# Minibinder variants against tubulin-specific chaperone A

The target is tubulin-specific chaperone A from Mesangiospermae.

Target sequence: MATLRNLKIKTSTCKRIVKELRSYEKEVEKEAAKTANMKENGADPYDLKQQENVLAESRMMVPDCHKRLETALADLKATLVL

Starting binder sequence: LRELIRKAADLAAALLANLKAGSGSDKVDDVARKLKRQVFGVYRAAPPENEELLDVADGVIDAMNDFDPAEAFSKVSDEEWQSFIDRFRALA

This is the structural model for those sequences.
């Protein structure tokens, strides 16, 4: 049976995924700007490659969070319909 | 899960130590990014009903969202950071 506690837990799960998503979106913005500045300033190729890896990792986290959010929202919605 | 929590505590301790030492912004940013990844790992691994653990993780993420590594600046006090460290270690 759905309870107020179950609804609270599932709502909190969604809120945490949104928080995670927003954090990675900010990180992508920051790391993209840093990467662009390094390219403009002629940064060492090794340092630029390491920075590009950081940016790529951040970008991969965004679709993963969207998928997790879809699943968590569906679960919350199913709980509300009961 | 216990190992993820212990690593999160260790990274939080490393962040606090670097802030106290006045470490350069690149070092602080690197540690903060690693801590954020570790705490998001806790989000993913923790049972969603473990409210105590997830509340600590929430507090750390909120503190890091207000964090400006370029200025080596944290709005959260050293005591609050130590509290996060202690709470994670107690839950590990």
């Amino acid at each position: 049976m759905a309870t107020l506690r179950n609804l609270k837990i599932k709502t909190s799960t969604c809120k945490r995924i949104v928080k995670e998503l927003r954090s990675y979106e900010k990180e992508v913005e920051k790391e993209a700007a840093k990467t662009a500045n390094m390219k403009e300033n002629g940064a060492d190729p090794y340092d630029l490659k390491q920075q590009e890896n950081v940016l790529a990792e951040s970008r991969m986290m965004v679709p993963d969070c969207h998928k997790r959010l879809e699943t968590a929202l569906a679960d919350l919605k199913a709980t509300l319909v009961l | 899960l216990r190992e993820l929590i212990r690593k999160a505590a260790d990274l939080a301790a490393a962040l606090l130590a670097n802030l106290k030492a006045g470490s350069g912004s690149d070092k602080v940013d690197d540690v903060a990014r690693k801590l954020k990844r570790q705490v998001f790992g806790v989000y993913r691994a923790a049972p969603p009903e473990n409210e105590e653990l997830l509340d600590v993780a929430d507090g750390v993420i909120d503190a890091m969202n207000d964090f400006d590594p370029a200025e080596a600046f944290s709005k959260v006090s050293d005591e609050e950071w130590q509290s996060f460290i202690d709470r994670f270690r107690a839950l590990a």

All structures and effects on binding described here are computed predictions, not measurements.

## Round 1: D55→N

The starting binder is the first reference. Its D55, on helix 3, only grazes target R16. According to the prediction, the D55→N variant binds about as well as the reference and is not kept. Asparagine grazes R16 too, suggesting that the charge at this peripheral position matters little.

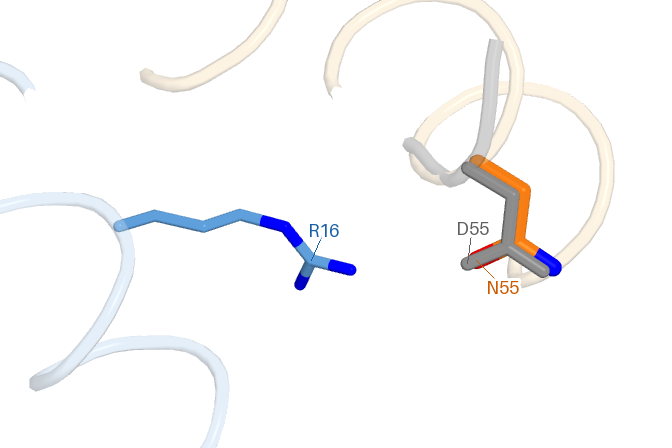
D55→N beside target R16, with the old side chain in gray, the new one in orange and the target in blue. The close-ups each come from a single predicted structure, whose polar contacts are dashed; a bond that most other predictions lack is treated as absent in the text.

## Round 2: D58→Q

Binder D58, on helix 3, lies against target R16 and forms a salt bridge with it. The D58→Q variant roughly keeps its predicted affinity, and the reference stands. Q58 only brushes target K19. Binder E51 loses its salt bridge to target R5, while binder R33 gains one to target E31, which may offset the losses.

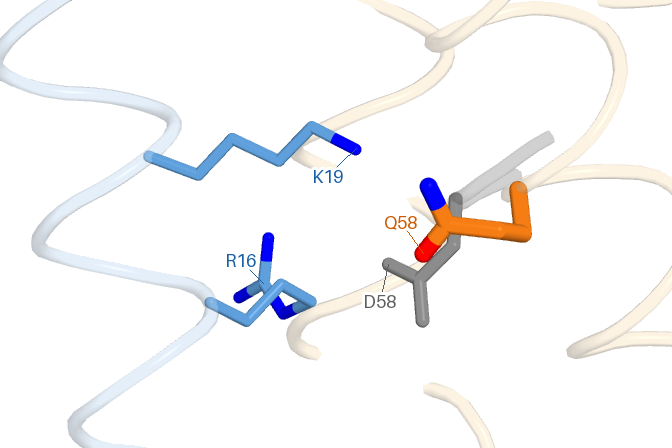
D58→Q with target R16 and K19.

## Round 3: D29→N/F40→Y

On binder helix 2, D29 pairs with target K30, and F40 rests against target E20, S23 and Y24. In the modelled complex, D29→N/F40→Y is about affinity-neutral and is not adopted. N29 has no lasting contact, while Y40 still covers E20 and Y24. Retaining an aromatic ring probably preserves the useful packing.

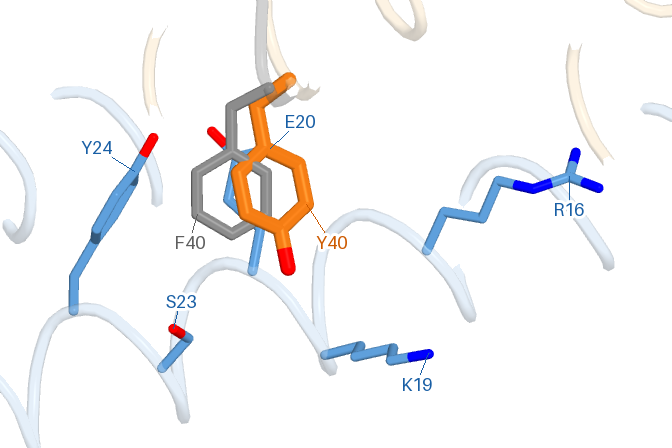
F40→Y with target R16, K19, E20, S23 and Y24.

## Round 4: R37→K/E51→Y

Binder R37, on helix 2, touches target Y24 and bridges to target E27 and E57. Binder E51, on helix 3, pairs with target R5. Introducing R37→K/E51→Y leaves predicted affinity essentially unchanged, so the reference stays.

K37 holds only E57, and binder K36 loses its salt bridge to E27. Y51 hydrogen-bonds to R5 and lies against target R5 and I9, so gains and losses may cancel.

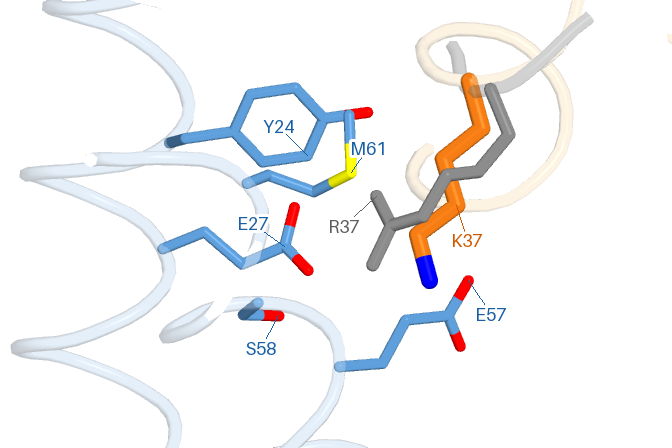
R37→K with target Y24, E27, E57, S58 and M61.

## Round 5: D62→W/N65→L

Binder D62, on helix 3, forms a salt bridge with target K19, and loop residue N65 skims target K19, S23 and K26. The D62→W/N65→L variant is predicted to bind much like the reference and is set aside.

W62 finds no steady partner, while L65 settles against S23. Binder F40 loses its packing with target Y24, binder D58 its packing with target R16, and binder E51 its bridge to target R5. The contacts do not explain why these losses cost so little.

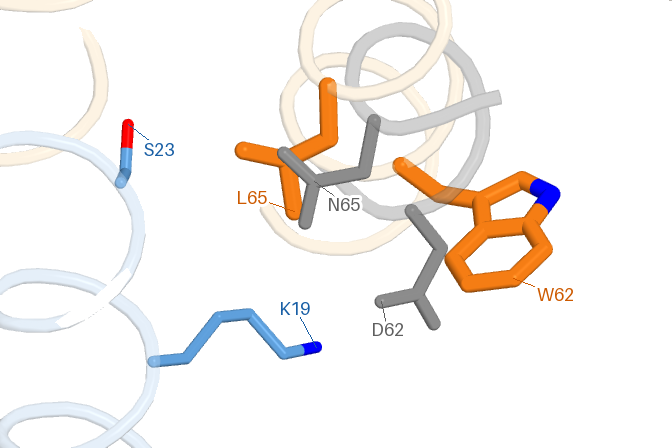
D62→W/N65→L with target K19 and S23.

## Round 6: F40→K

The ring of binder F40 covers target E20, S23 and Y24. The F40→K variant loses predicted affinity and is dropped.

K40 still touches E20 and Y24 and hydrogen-bonds to S23, and binder R37 gains a hydrogen bond to target S58. However, binder K36 loses its bond to S23, and binder R33 comes off target E27. Since tyrosine is tolerated, this patch probably prefers a broad ring to a flexible, charged chain.

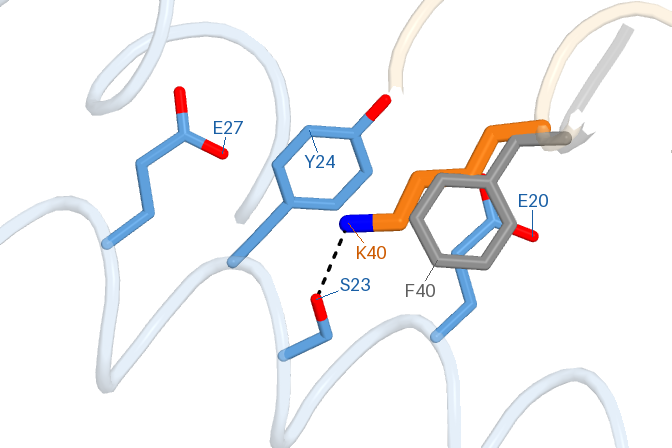
F40→K with target E20, S23, Y24 and E27.

## Round 7: P48→W

P48, in a binder loop, sits against target I9. For the computed complex, P48→W is a roughly affinity-neutral mutation and is not retained.

W48 reaches target R5 as well as I9, and binder R33 gains a bridge to target E31. Binder E51 loses its bridge to R5, and binder D58 lets go of target R16. The larger ring seems to trade contacts without net benefit.

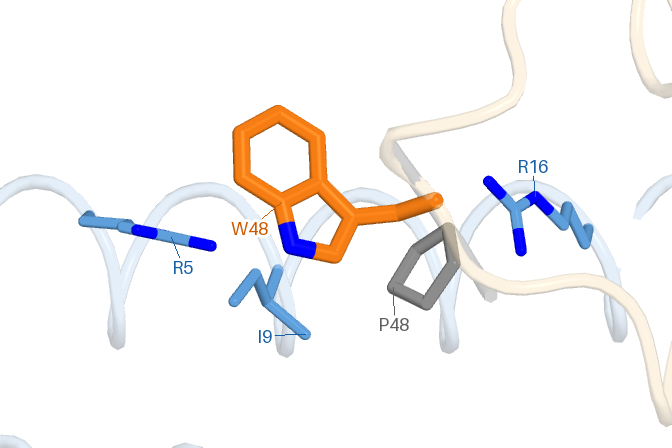
P48→W with target R5, I9 and R16, the old binder overlaid on the new pose.

## Round 8: D29→Q

Binder D29 forms a salt bridge with target K30. Introducing D29→Q leaves the expected affinity about the same, and the reference holds. Q29 merely grazes target K34, and binder D58 loses its packing against target R16. As in round 3, the bridge from D29 looks dispensable.

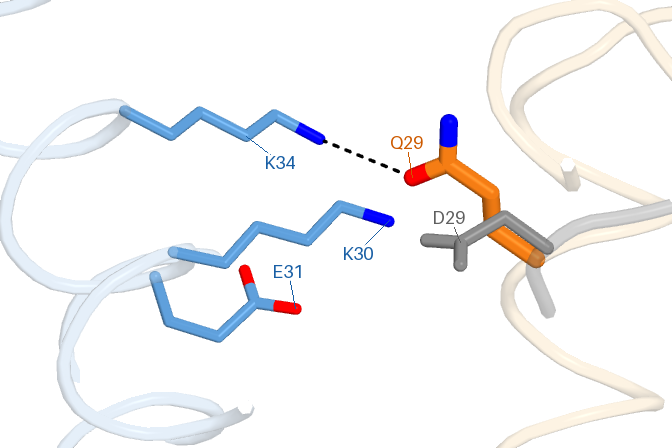
D29→Q with target K30, E31 and K34.

## Round 9: K36→H

Binder K36, on helix 2, hydrogen-bonds to target S23 and forms a salt bridge with target E27. According to the prediction, the K36→H variant binds worse than the reference and is discarded. H36 keeps the hydrogen bond but not the bridge. Histidine is shorter and mostly uncharged, so the lost charge pairing is the likely cause.

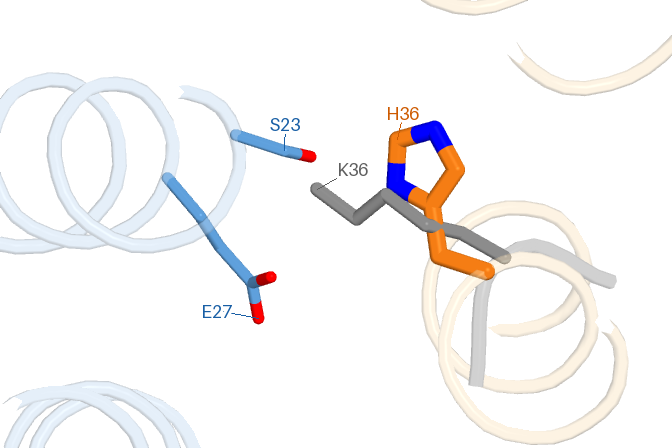
K36→H with target S23 and E27.

## Round 10: E49→Q

Binder loop residue E49 makes glancing contact with target R5 and I9. The E49→Q variant more or less keeps its modelled affinity and is not carried forward. Q49 rests against I9, a contact apparently too modest to matter.

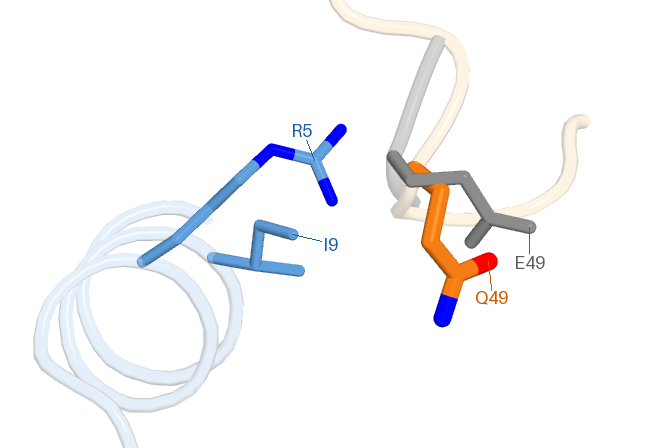
E49→Q with target R5 and I9.

## Round 11: D29→S

This mutation replaces binder D29, the partner of target K30, with serine. In the predicted complex, D29→S is close to affinity-neutral, leaving the reference in place. S29 makes no persistent contact, and binder R33 slips off target V54. The aspartate may add little because water competes for surface charges.

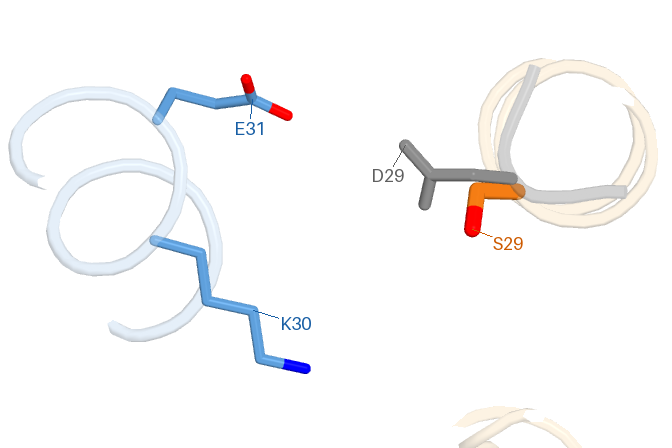
D29→S with target K30 and E31.

## Round 12: K36→Y/R44→K

Binder K36 engages target S23 and E27. Further along helix 2, R44 bridges to target E20 and lies against target R68 despite their like charges. Introducing K36→Y/R44→K greatly decreases predicted affinity, and the pair is rejected.

The variant cannot be placed reliably on the target, so its contacts are unknown. Losing K36 plausibly contributes, given round 9, but the mutations' effects cannot be separated.

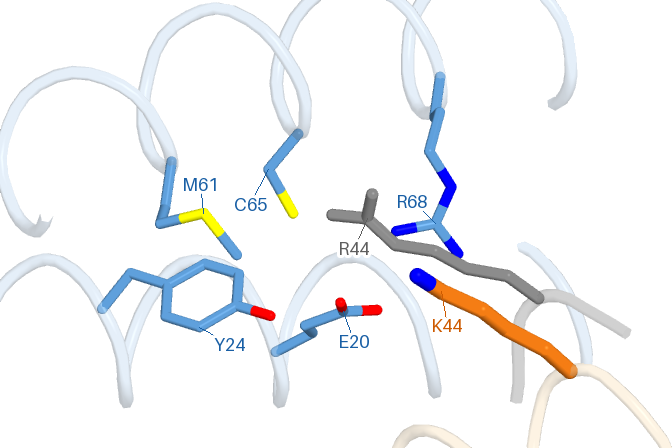
R44→K with target E20, Y24, M61, C65 and R68.

## Round 13: Y43→Q

Binder Y43, on helix 2, leans on target R16. The Y43→Q variant is predicted to bind better and becomes the reference. Q43 also lies against R16, while binder D58 loses its salt bridge to that arginine. A slimmer polar side chain may fit there more easily, but the contacts do not explain the gain.

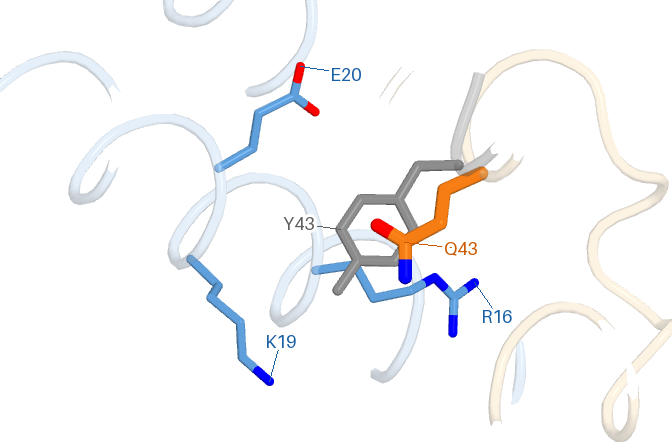
Y43→Q with target R16, K19 and E20.

## Round 14: R37→H/D66→G

In the new reference, binder R37 touches target Y24 and M61 and bridges to target E27 and E57. Binder loop residue D66 has no stable target contact. The R37→H/D66→G variant gains predicted affinity, and both mutations join Y43→Q in the reference.

H37 nestles against Y24 and E27 and hydrogen-bonds to E27 and E57. G66 stays off the target, and binder D26 loses a bridge to target K34. The compact ring may fit better, or glycine may relax the loop, but neither is tested alone.

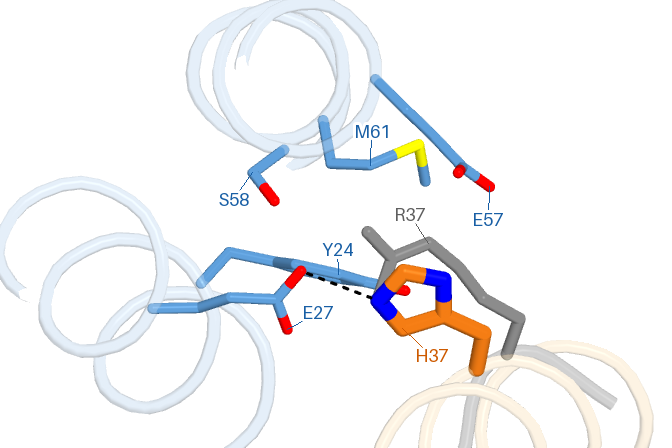
R37→H with target Y24, E27, E57, S58 and M61.

## Round 15: W81→K

Binder W81, on helix 5, has no sustained contact with the target. In the modelled complex, W81→K is a strongly affinity-enhancing mutation and is added to the reference.

K81 makes no steady contact either. Elsewhere, salt bridges return between binder D26 and target K34 and between binder D58 and target R16, and binder F67 meets target E29. Binder E51 loses a bridge to target K8, and binder I61 leaves target K19. The effect is presumably indirect, perhaps through how the binder's helices settle.

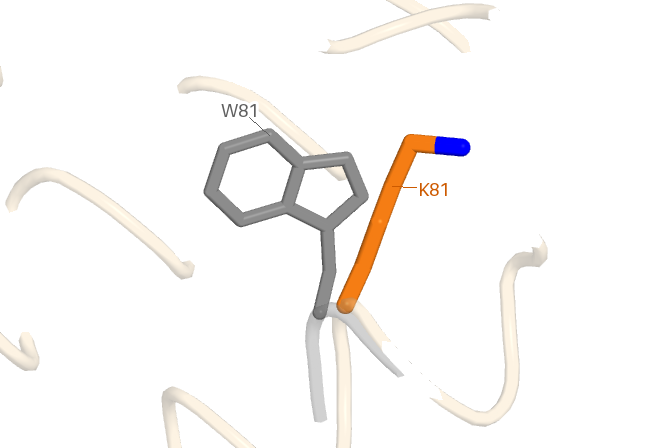
W81→K, with no target residue near enough to draw.

## Round 16: K36→T/F67→Y

Binder K36 still holds target S23 and E27, and binder loop residue F67 lies against target K26 and E29. Introducing K36→T/F67→Y decreases predicted affinity, so neither is kept. T36 scarcely reaches E27, and Y67 retains only E29. Losing the lysine's bridge fits round 9, although the tyrosine may share the blame.

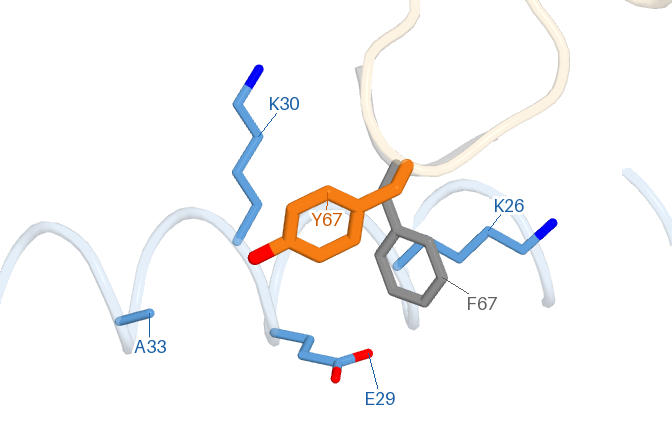
F67→Y with target K26, E29, K30 and A33.

## Final design: R37→H/Y43→Q/D66→G/W81→K

The best design is the reference from round 15. It is predicted to bind far better than the start, with a confidently modelled interface.

Final sequence: LRELIRKAADLAAALLANLKAGSGSDKVDDVARKLKHQVFGVQRAAPPENEELLDVADGVIDAMNGFDPAEAFSKVSDEEKQSFIDRFRALA

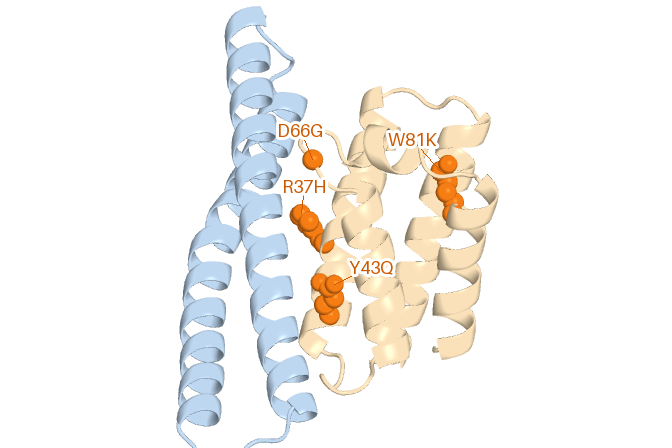
The whole final complex, with the target pale blue, the binder pale orange and side chains that differ from the start as orange spheres.

## What this target wants from a binder

The predictions favor an interface centered on binder helix 2, with lysine at 36 for target S23 and E27, and an aromatic ring at 40 over target E20 and Y24. They prefer glutamine to tyrosine at 43, beside target R16. Histidine at 37, against target Y24 and E27, is favored together with glycine at 66. Away from the interface, lysine at 81 is much preferred to tryptophan.

Around this center, binder D26, E51, D58, D62 and D68 pair with target K34, R5, R16, K19 and K30, respectively. Binder R44 pairs with target E20, and binder F67 covers target K26 and E29. The acids at 29, 51, 58 and 62 appear replaceable in the variants tried, and tryptophan at 48 or 62 shows no predicted benefit. The mutations to avoid are those that remove binder K36 or put lysine in place of the ring at 40.